Target, a zinc uptake regulator of the Fur family from Rhodospira: MRNRRLAPNHVLVFDALKKAGRPVTAYQLIDAVRGAGISAPPTVYRALNRLISDGLVHKLESTNAFVACAQPHTGGSVAVFTICDTCGNASEFTDETVSEQLAKRALERGFALDKAVVELHGTCATCANSPAQTG

Starting design, a 71-residue minibinder: SRVRRAFRRALDLIVRQEDGEPEEEVARLHDEFMRAVREASGGLSEEMERRIHEGFASQYLREAAARRRAQ

A model of the two together, with the target as the first chain:
Amino acid sequence: MRNRRLAPNHVLVFDALKKAGRPVTAYQLIDAVRGAGISAPPTVYRALNRLISDGLVHKLESTNAFVACAQPHTGGSVAVFTICDTCGNASEFTDETVSEQLAKRALERGFALDKAVVELHGTCATCANSPAQTG
Amino acid sequence: SRVRRAFRRALDLIVRQEDGEPEEEVARLHDEFMRAVREASGGLSEEMERRIHEGFASQYLREAAARRRAQ
Repeated sequence: MRNRRLAPNHVLVFDALKKAGRPVTAYQLIDAVRGAGISAPPTVYRALNRLISDGLVHKLESTNAFVACAQPHTGGSVAVFTICDTCGNASEFTDETVSEQLAKRALERGFALDKAVVELHGTCATCANSPAQTG
Repeated sequence: SRVRRAFRRALDLIVRQEDGEPEEEVARLHDEFMRAVREASGGLSEEMERRIHEGFASQYLREAAARRRAQ
């Protein structure tokens, strides 16, 4: 556990994201933190900006939703997010082979790679194993 | 359009203000924008409200990031 100083409103927003356990939209997040004393939507937007800048939160561009990062890892690693199109759950992982290949290809092109994110859309194991009818 | 002008004005002021600016000013700007939307639309549905908040957040985050890179 890292001991970092975050503004109180940033902590409240981050805690709400972690408690949700799945990606949430800005509208859902504004509603979730209202009981904690955050009433102005721009306060939430500013907190999201800081949390994203610090690498603690990721915006999923394909769904306009926000998720807490599972591992605020060192630079150079590619974060891979799986997004289930059925239930909306997302999972994060890193893969050394994918990270290495992307960095190698970027270097071959003279590109200074700082950050990479991959969003994968599909069906999670739970939804794929649901007792869905085969006919 | 009056709604687009209100949106632009609110966004510009909020992006230009740094963290720690007075809460009253931030809240008033947002309230003025929401009031303009309600007047232009004759009321707000829940879905319309969601789209407005999502759009504002997305545009704010894009412009805030661009401002940091320009420094």

The site on the target includes a helical stretch from P41 to S53, the nearby T25, A26 and Y27, and strand residues K59 and F66. The binder faces it mainly with helix 3, joined by helices 1 and 2 and the loop between them. All structures and outcomes here are computed by a prediction model, not measured in an assay.

## Variant 1

Binder F56 rests against the target's Y45. What does F56->Y do?

Prediction: Binding is weaker. The ring still meets Y45, so the contacts leave the loss unexplained; the added hydroxyl may be poorly accommodated.

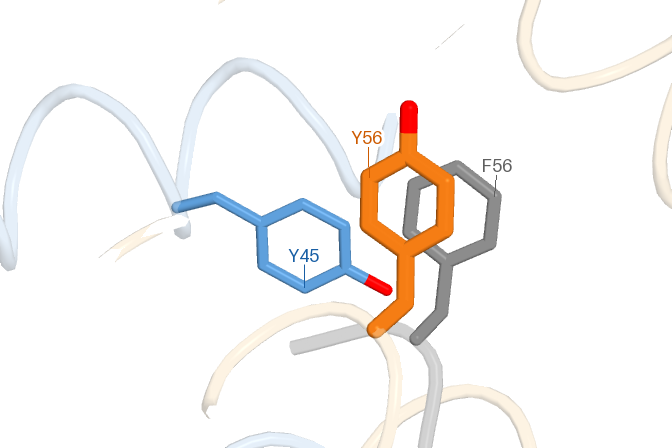
F56->Y beside target Y45, with the old side chain gray, the new one orange and target residues blue. Each close-up shows one of several predicted models, with close polar atoms joined by dashes; the text counts only contacts that most of the models share.

## Variant 2

Binder loop residue E18 has no lasting contact with the target. Does reversing its charge with E18->R matter?

Prediction: Binding weakens. R18 finds no partner either, although binder E46 now touches target Y27. Extra positive charge may be unwelcome near the target's arginines.

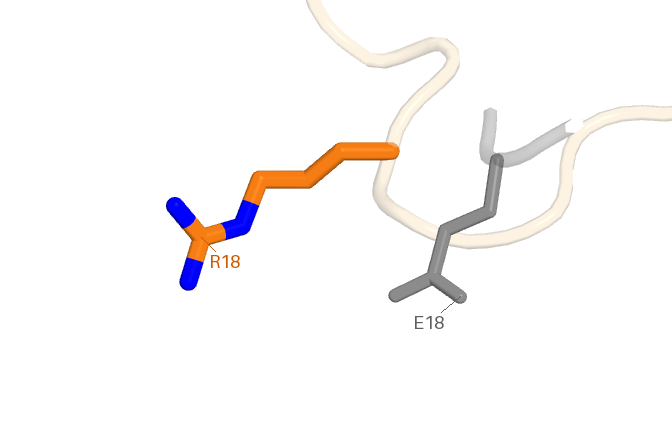
E18->R, with the old binder overlaid on the new pose and no target residue close enough to draw.

## Variant 3

In helix 3, binder S58 hydrogen-bonds to target K59. What follows from S58->A?

Prediction: Binding is about the same. Alanine only grazes K59, suggesting that the serine's bond adds little. The starting sequence remains the working design.

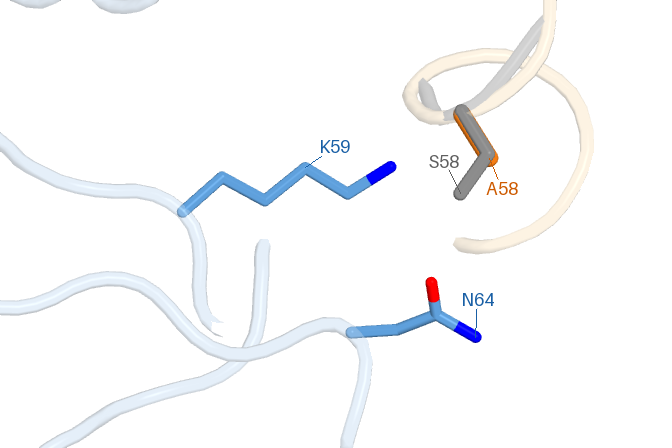
S58->A with target K59 and N64.

## Variant 4

Binder E21 brushes target R46, while E49 grazes target Y27 and R50 lies against it. How does E21->S/E49->D/R50->Y fare?

Prediction: It binds more weakly. D49 hydrogen-bonds to Y27 and Y50 leans on that ring, but S21 has no steady partner and binder E54 leaves target T25. No single change can be blamed.

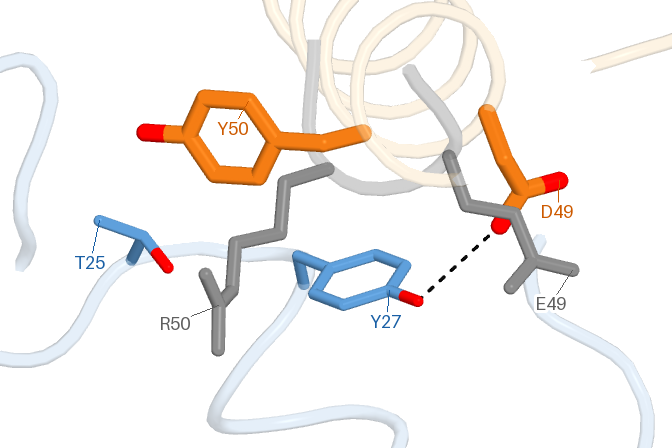
R50->Y and E49->D with target T25 and Y27.

## Variant 5

Late in helix 3, binder R68 lightly touches target N49 and S53. What comes of R68->W?

Prediction: Weaker binding results. Tryptophan makes no steady contact, and the binder shifts. Despite new contacts elsewhere, its E54, A57 and S58 lose their hold on target T25, Y45 and K59, which may explain the cost.

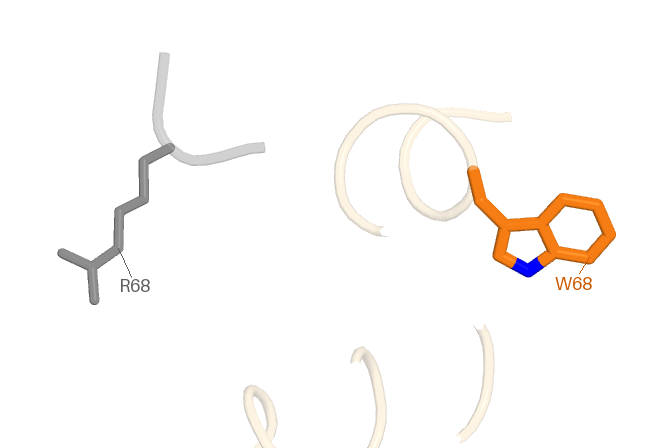
R68->W, with the old binder overlaid on the new pose and no target residue within drawing range.

## Variant 6

Binder A27 grazes target A40, L61 nestles among target L48, N49, I52 and F66, and R68 skims N49 and S53. What is the effect of A27->L/L61->W/R68->Q?

Prediction: Binding is weaker. L27 meets A40 and Q68 loses touch. W61 reaches target A26, Y45 and K59 and hydrogen-bonds to the Y45 backbone, but gives up I52. Binder H53, E54 and S58 also lose contacts, so the large ring may displace helix 3, though it is not tested alone.

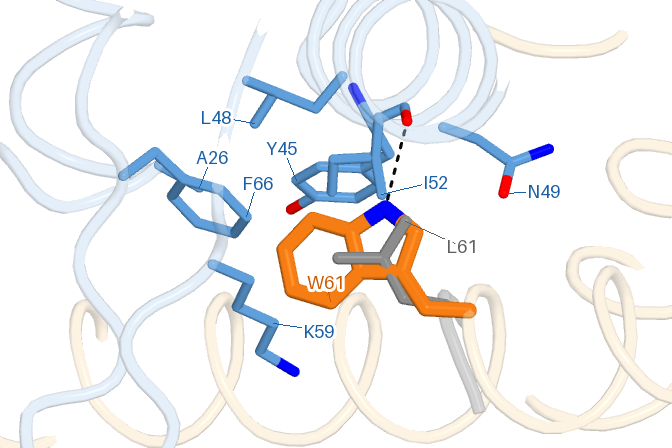
L61->W among target A26, Y45, L48, N49, I52, K59 and F66.

## Variant 7

Binder E54, in helix 3, sits against target T25. What happens when E54->D shortens it by one carbon?

Prediction: Binding is stronger, and this becomes the working design. D54 hydrogen-bonds to the backbone of target A26 and Y27. Those bonds may help, or the gain may come from removing a glutamate that fits poorly here.

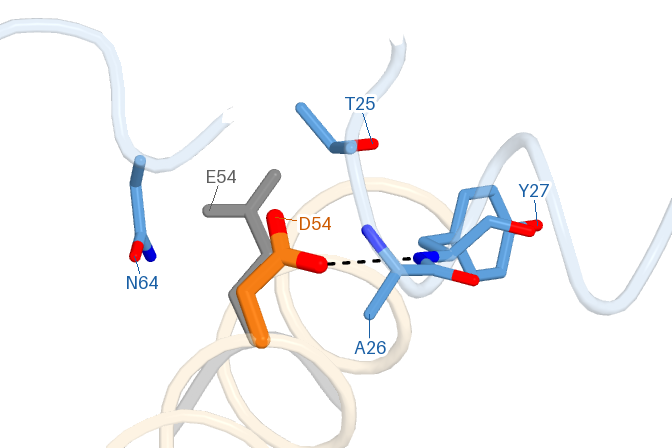
E54->D with target T25, A26, Y27 and N64.

## Variant 8

In the working design, E21 brushes target R46, A57 lies against Y45, and R68 hydrogen-bonds to N49. How does E21->F/A57->R/R68->Q compare?

Prediction: Binding is far weaker, and the model cannot place the binder with confidence. A long, charged arginine may not fit where alanine meets Y45, but the other changes could contribute.

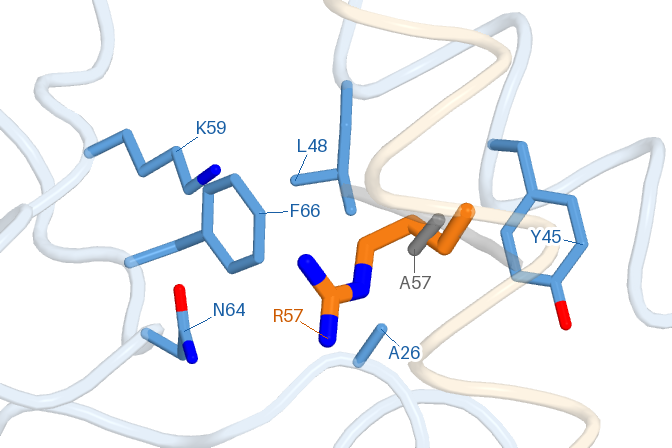
A57->R with target A26, Y45, L48, K59, N64 and F66.

## Variant 9

Binder I14 in helix 1 touches target P42. H30 in helix 2 contacts P41, P42 and Y45, hydrogen-bonding to the last, and S58 bonds to K59. What does I14->L/H30->F/S58->D bring?

Prediction: It brings stronger binding, and all three changes join the working design. L14 reaches Y45 as well as P42, and its backbone bonds to target R46. F30 covers the same rings as histidine, without the hydrogen bond. D58 forms a salt bridge with K59 and touches target N64, though it lies near the like-charged target E61. The binder's loop also gains contacts with N9, P42 and R46. Nonpolar packing and charge pairing are both plausible causes, but cannot be separated.

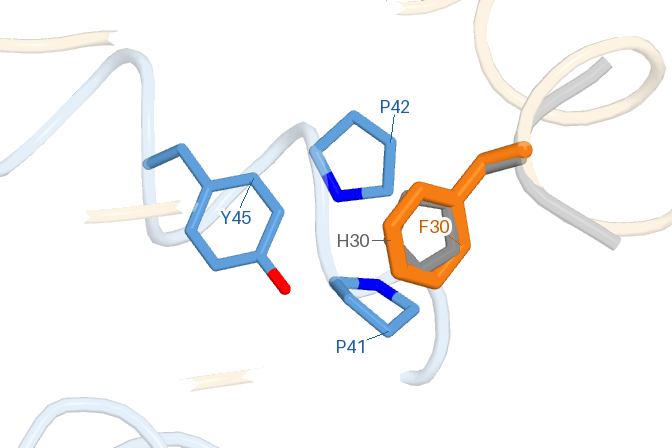
H30->F with target P41, P42 and Y45.

## Variant 10

Binder E21 now hydrogen-bonds to target N9, L61 occupies its patch around L48 and I52, and R68 bonds to N49. Where does E21->A/L61->I/R68->H lead?

Prediction: Binding weakens. I61 touches target I52, K59 and F66 but loses L48 and N49. The bonds from positions 21 and 68 disappear, as do several to target R46. Isoleucine's branching may suit the patch less well, though the cost could be shared.

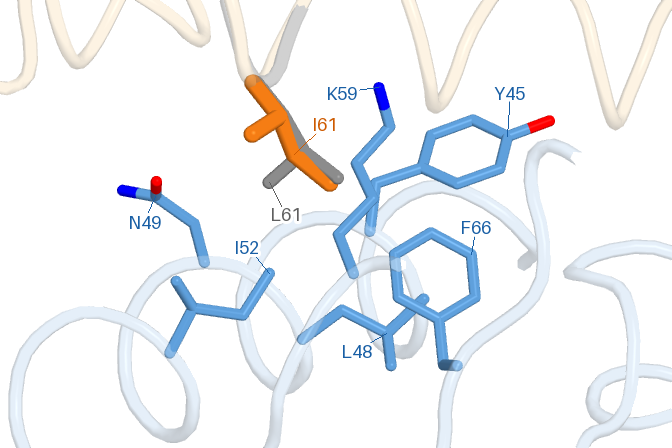
L61->I among target Y45, L48, N49, I52, K59 and F66.

## Variant 11

Binder loop residue D19 forms a salt bridge with target R50. What does lengthening it with D19->E do?

Prediction: Binding hardly changes, so D19 stays. The bridge is lost and the E19 backbone bonds to target R46, suggesting that the loop has alternative ways to engage.

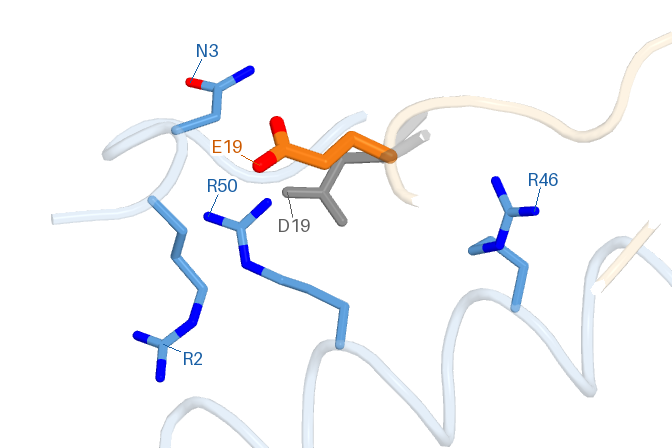
D19->E with target R2, N3, R46 and R50.

## Variant 12

Binder D54 bonds to the backbone of target A26 and Y27, and through its own backbone to N64. What is the result of D54->P?

Prediction: Binding is similar, and the working design keeps D54. Proline lies against Y27 and retains the backbone bond to N64. Packing may make up for the lost side-chain bonds.

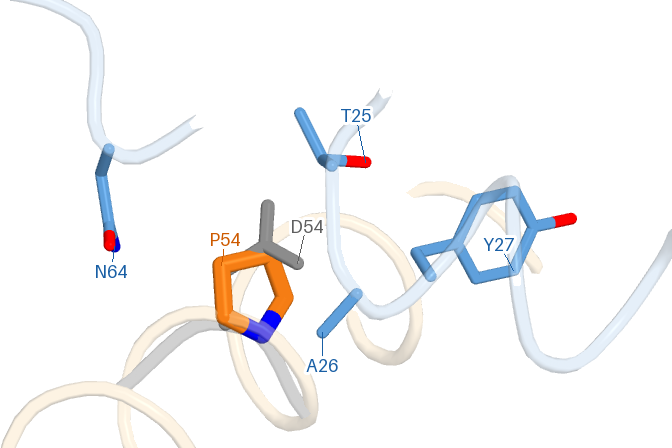
D54->P with target T25, A26, Y27 and N64.

## Variant 13

The backbone of binder E18 bonds to target R46, A27 grazes A40 and P42, and E49 skims Y27. How does E18->S/A27->F/E49->K perform?

Prediction: It binds about as well and is not kept. F27 settles on A40 and P42, and K49 on Y27. However, S18 only brushes R46, binder L14 leaves P42 and Y60 loses its packing against R46. Gains and losses may cancel.

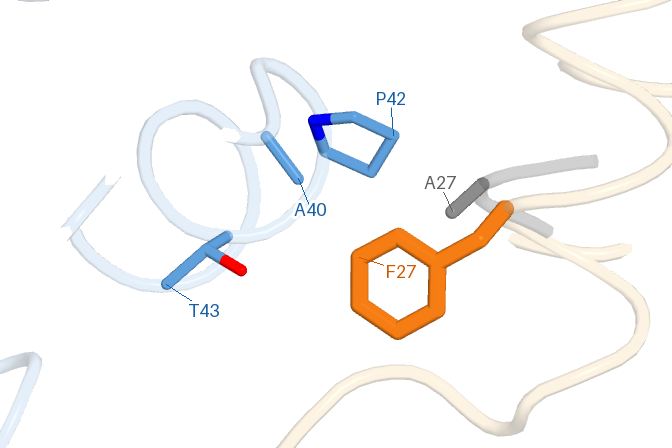
A27->F with target A40, P42 and T43.

## Variant 14

Binder E21 touches and hydrogen-bonds to target N9. What does E21->S do on its own?

Prediction: There is little difference, and E21 stays. Serine leaves N9 and just reaches target R46, so the N9 bond appears dispensable.

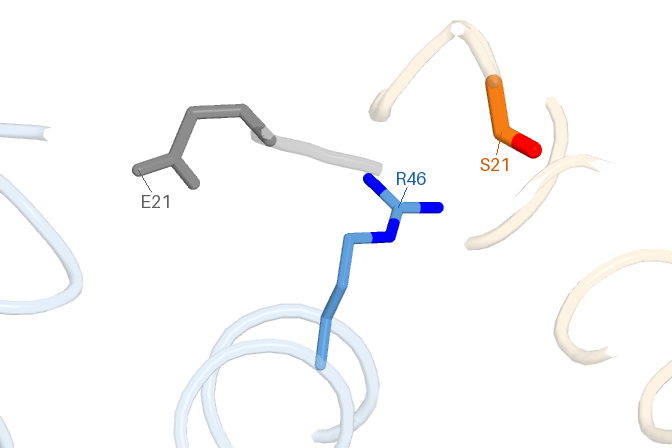
E21->S near target R46, with the old binder overlaid on the new pose.

## Variant 15

Binder D54 bonds to target A26, Y27 and N64, F56 rests on Y45, and L61 contacts L48, N49, I52 and F66. What follows from D54->Q/F56->S/L61->K?

Prediction: Binding is much weaker, with no reliable bound structure. Removing an aromatic ring and putting a charge into a largely nonpolar patch are likely causes, though neither is isolated.

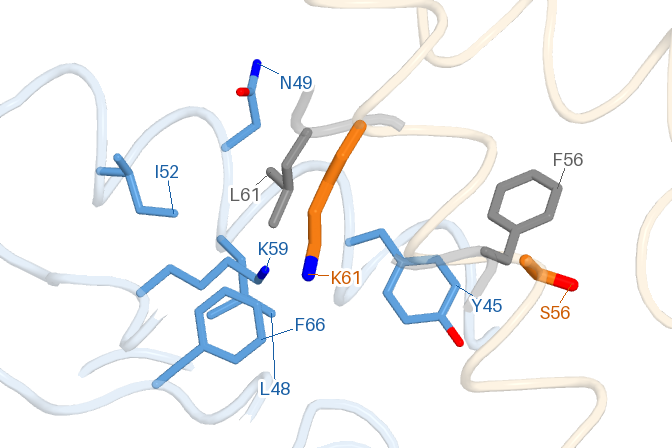
L61->K and F56->S with target Y45, L48, N49, I52, K59 and F66.

## Variant 16

The side chain of binder D54 bonds to the backbone of target A26 and Y27. How does the nonpolar replacement D54->M fare?

Prediction: Binding holds roughly level, and D54 is retained. Methionine lies against target T25 and N64 and keeps the backbone bond to N64, while the binder's loop rearranges its contacts. Neither a negative charge nor a short side chain seems essential here.

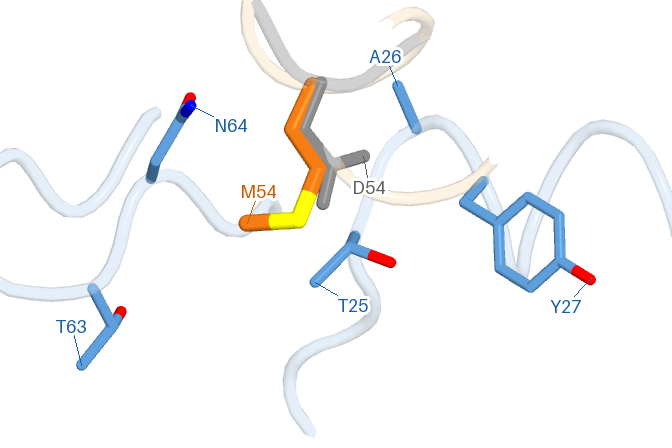
D54->M with target T25, A26, Y27, T63 and N64.

## What the target wants

The best design is variant 9, which carries I14->L/H30->F/E54->D/S58->D. Its modelled interface is confident, and its predicted binding is far stronger than the start's.

Final sequence: SRVRRAFRRALDLLVRQEDGEPEEEVARLFDEFMRAVREASGGLSEEMERRIHDGFADQYLREAAARRRAQ

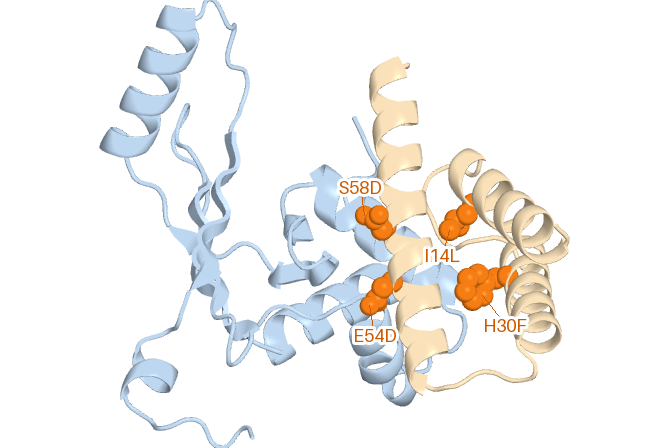
The final complex, with the target pale blue, the binder pale orange and side chains that differ from the start as orange spheres.

The predictions favor a largely nonpolar core. Binder L14, V26 and F30 cover the target's P41, P42 and Y45 region, with H53, F56, A57 and Y60 also around Y45. Phenylalanine does better than tyrosine at 56. A small residue at 57 and leucine at 61, facing target L48, I52 and F66, look safest, although their replacements appear only in combinations.

Around this core, the favored design pairs D58 with target K59 and offers loop backbone groups to target R46. Aspartate beats glutamate at binder position 54, where proline and methionine serve about as well as aspartate. Positions 19 and 21 tolerate modest changes.

The predictions argue against arginine at binder position 18, tryptophan at 68 and, less certainly, bulk or charge at 57 and 61. Added contacts alone do not ensure stronger predicted binding, especially when existing ones are lost in exchange.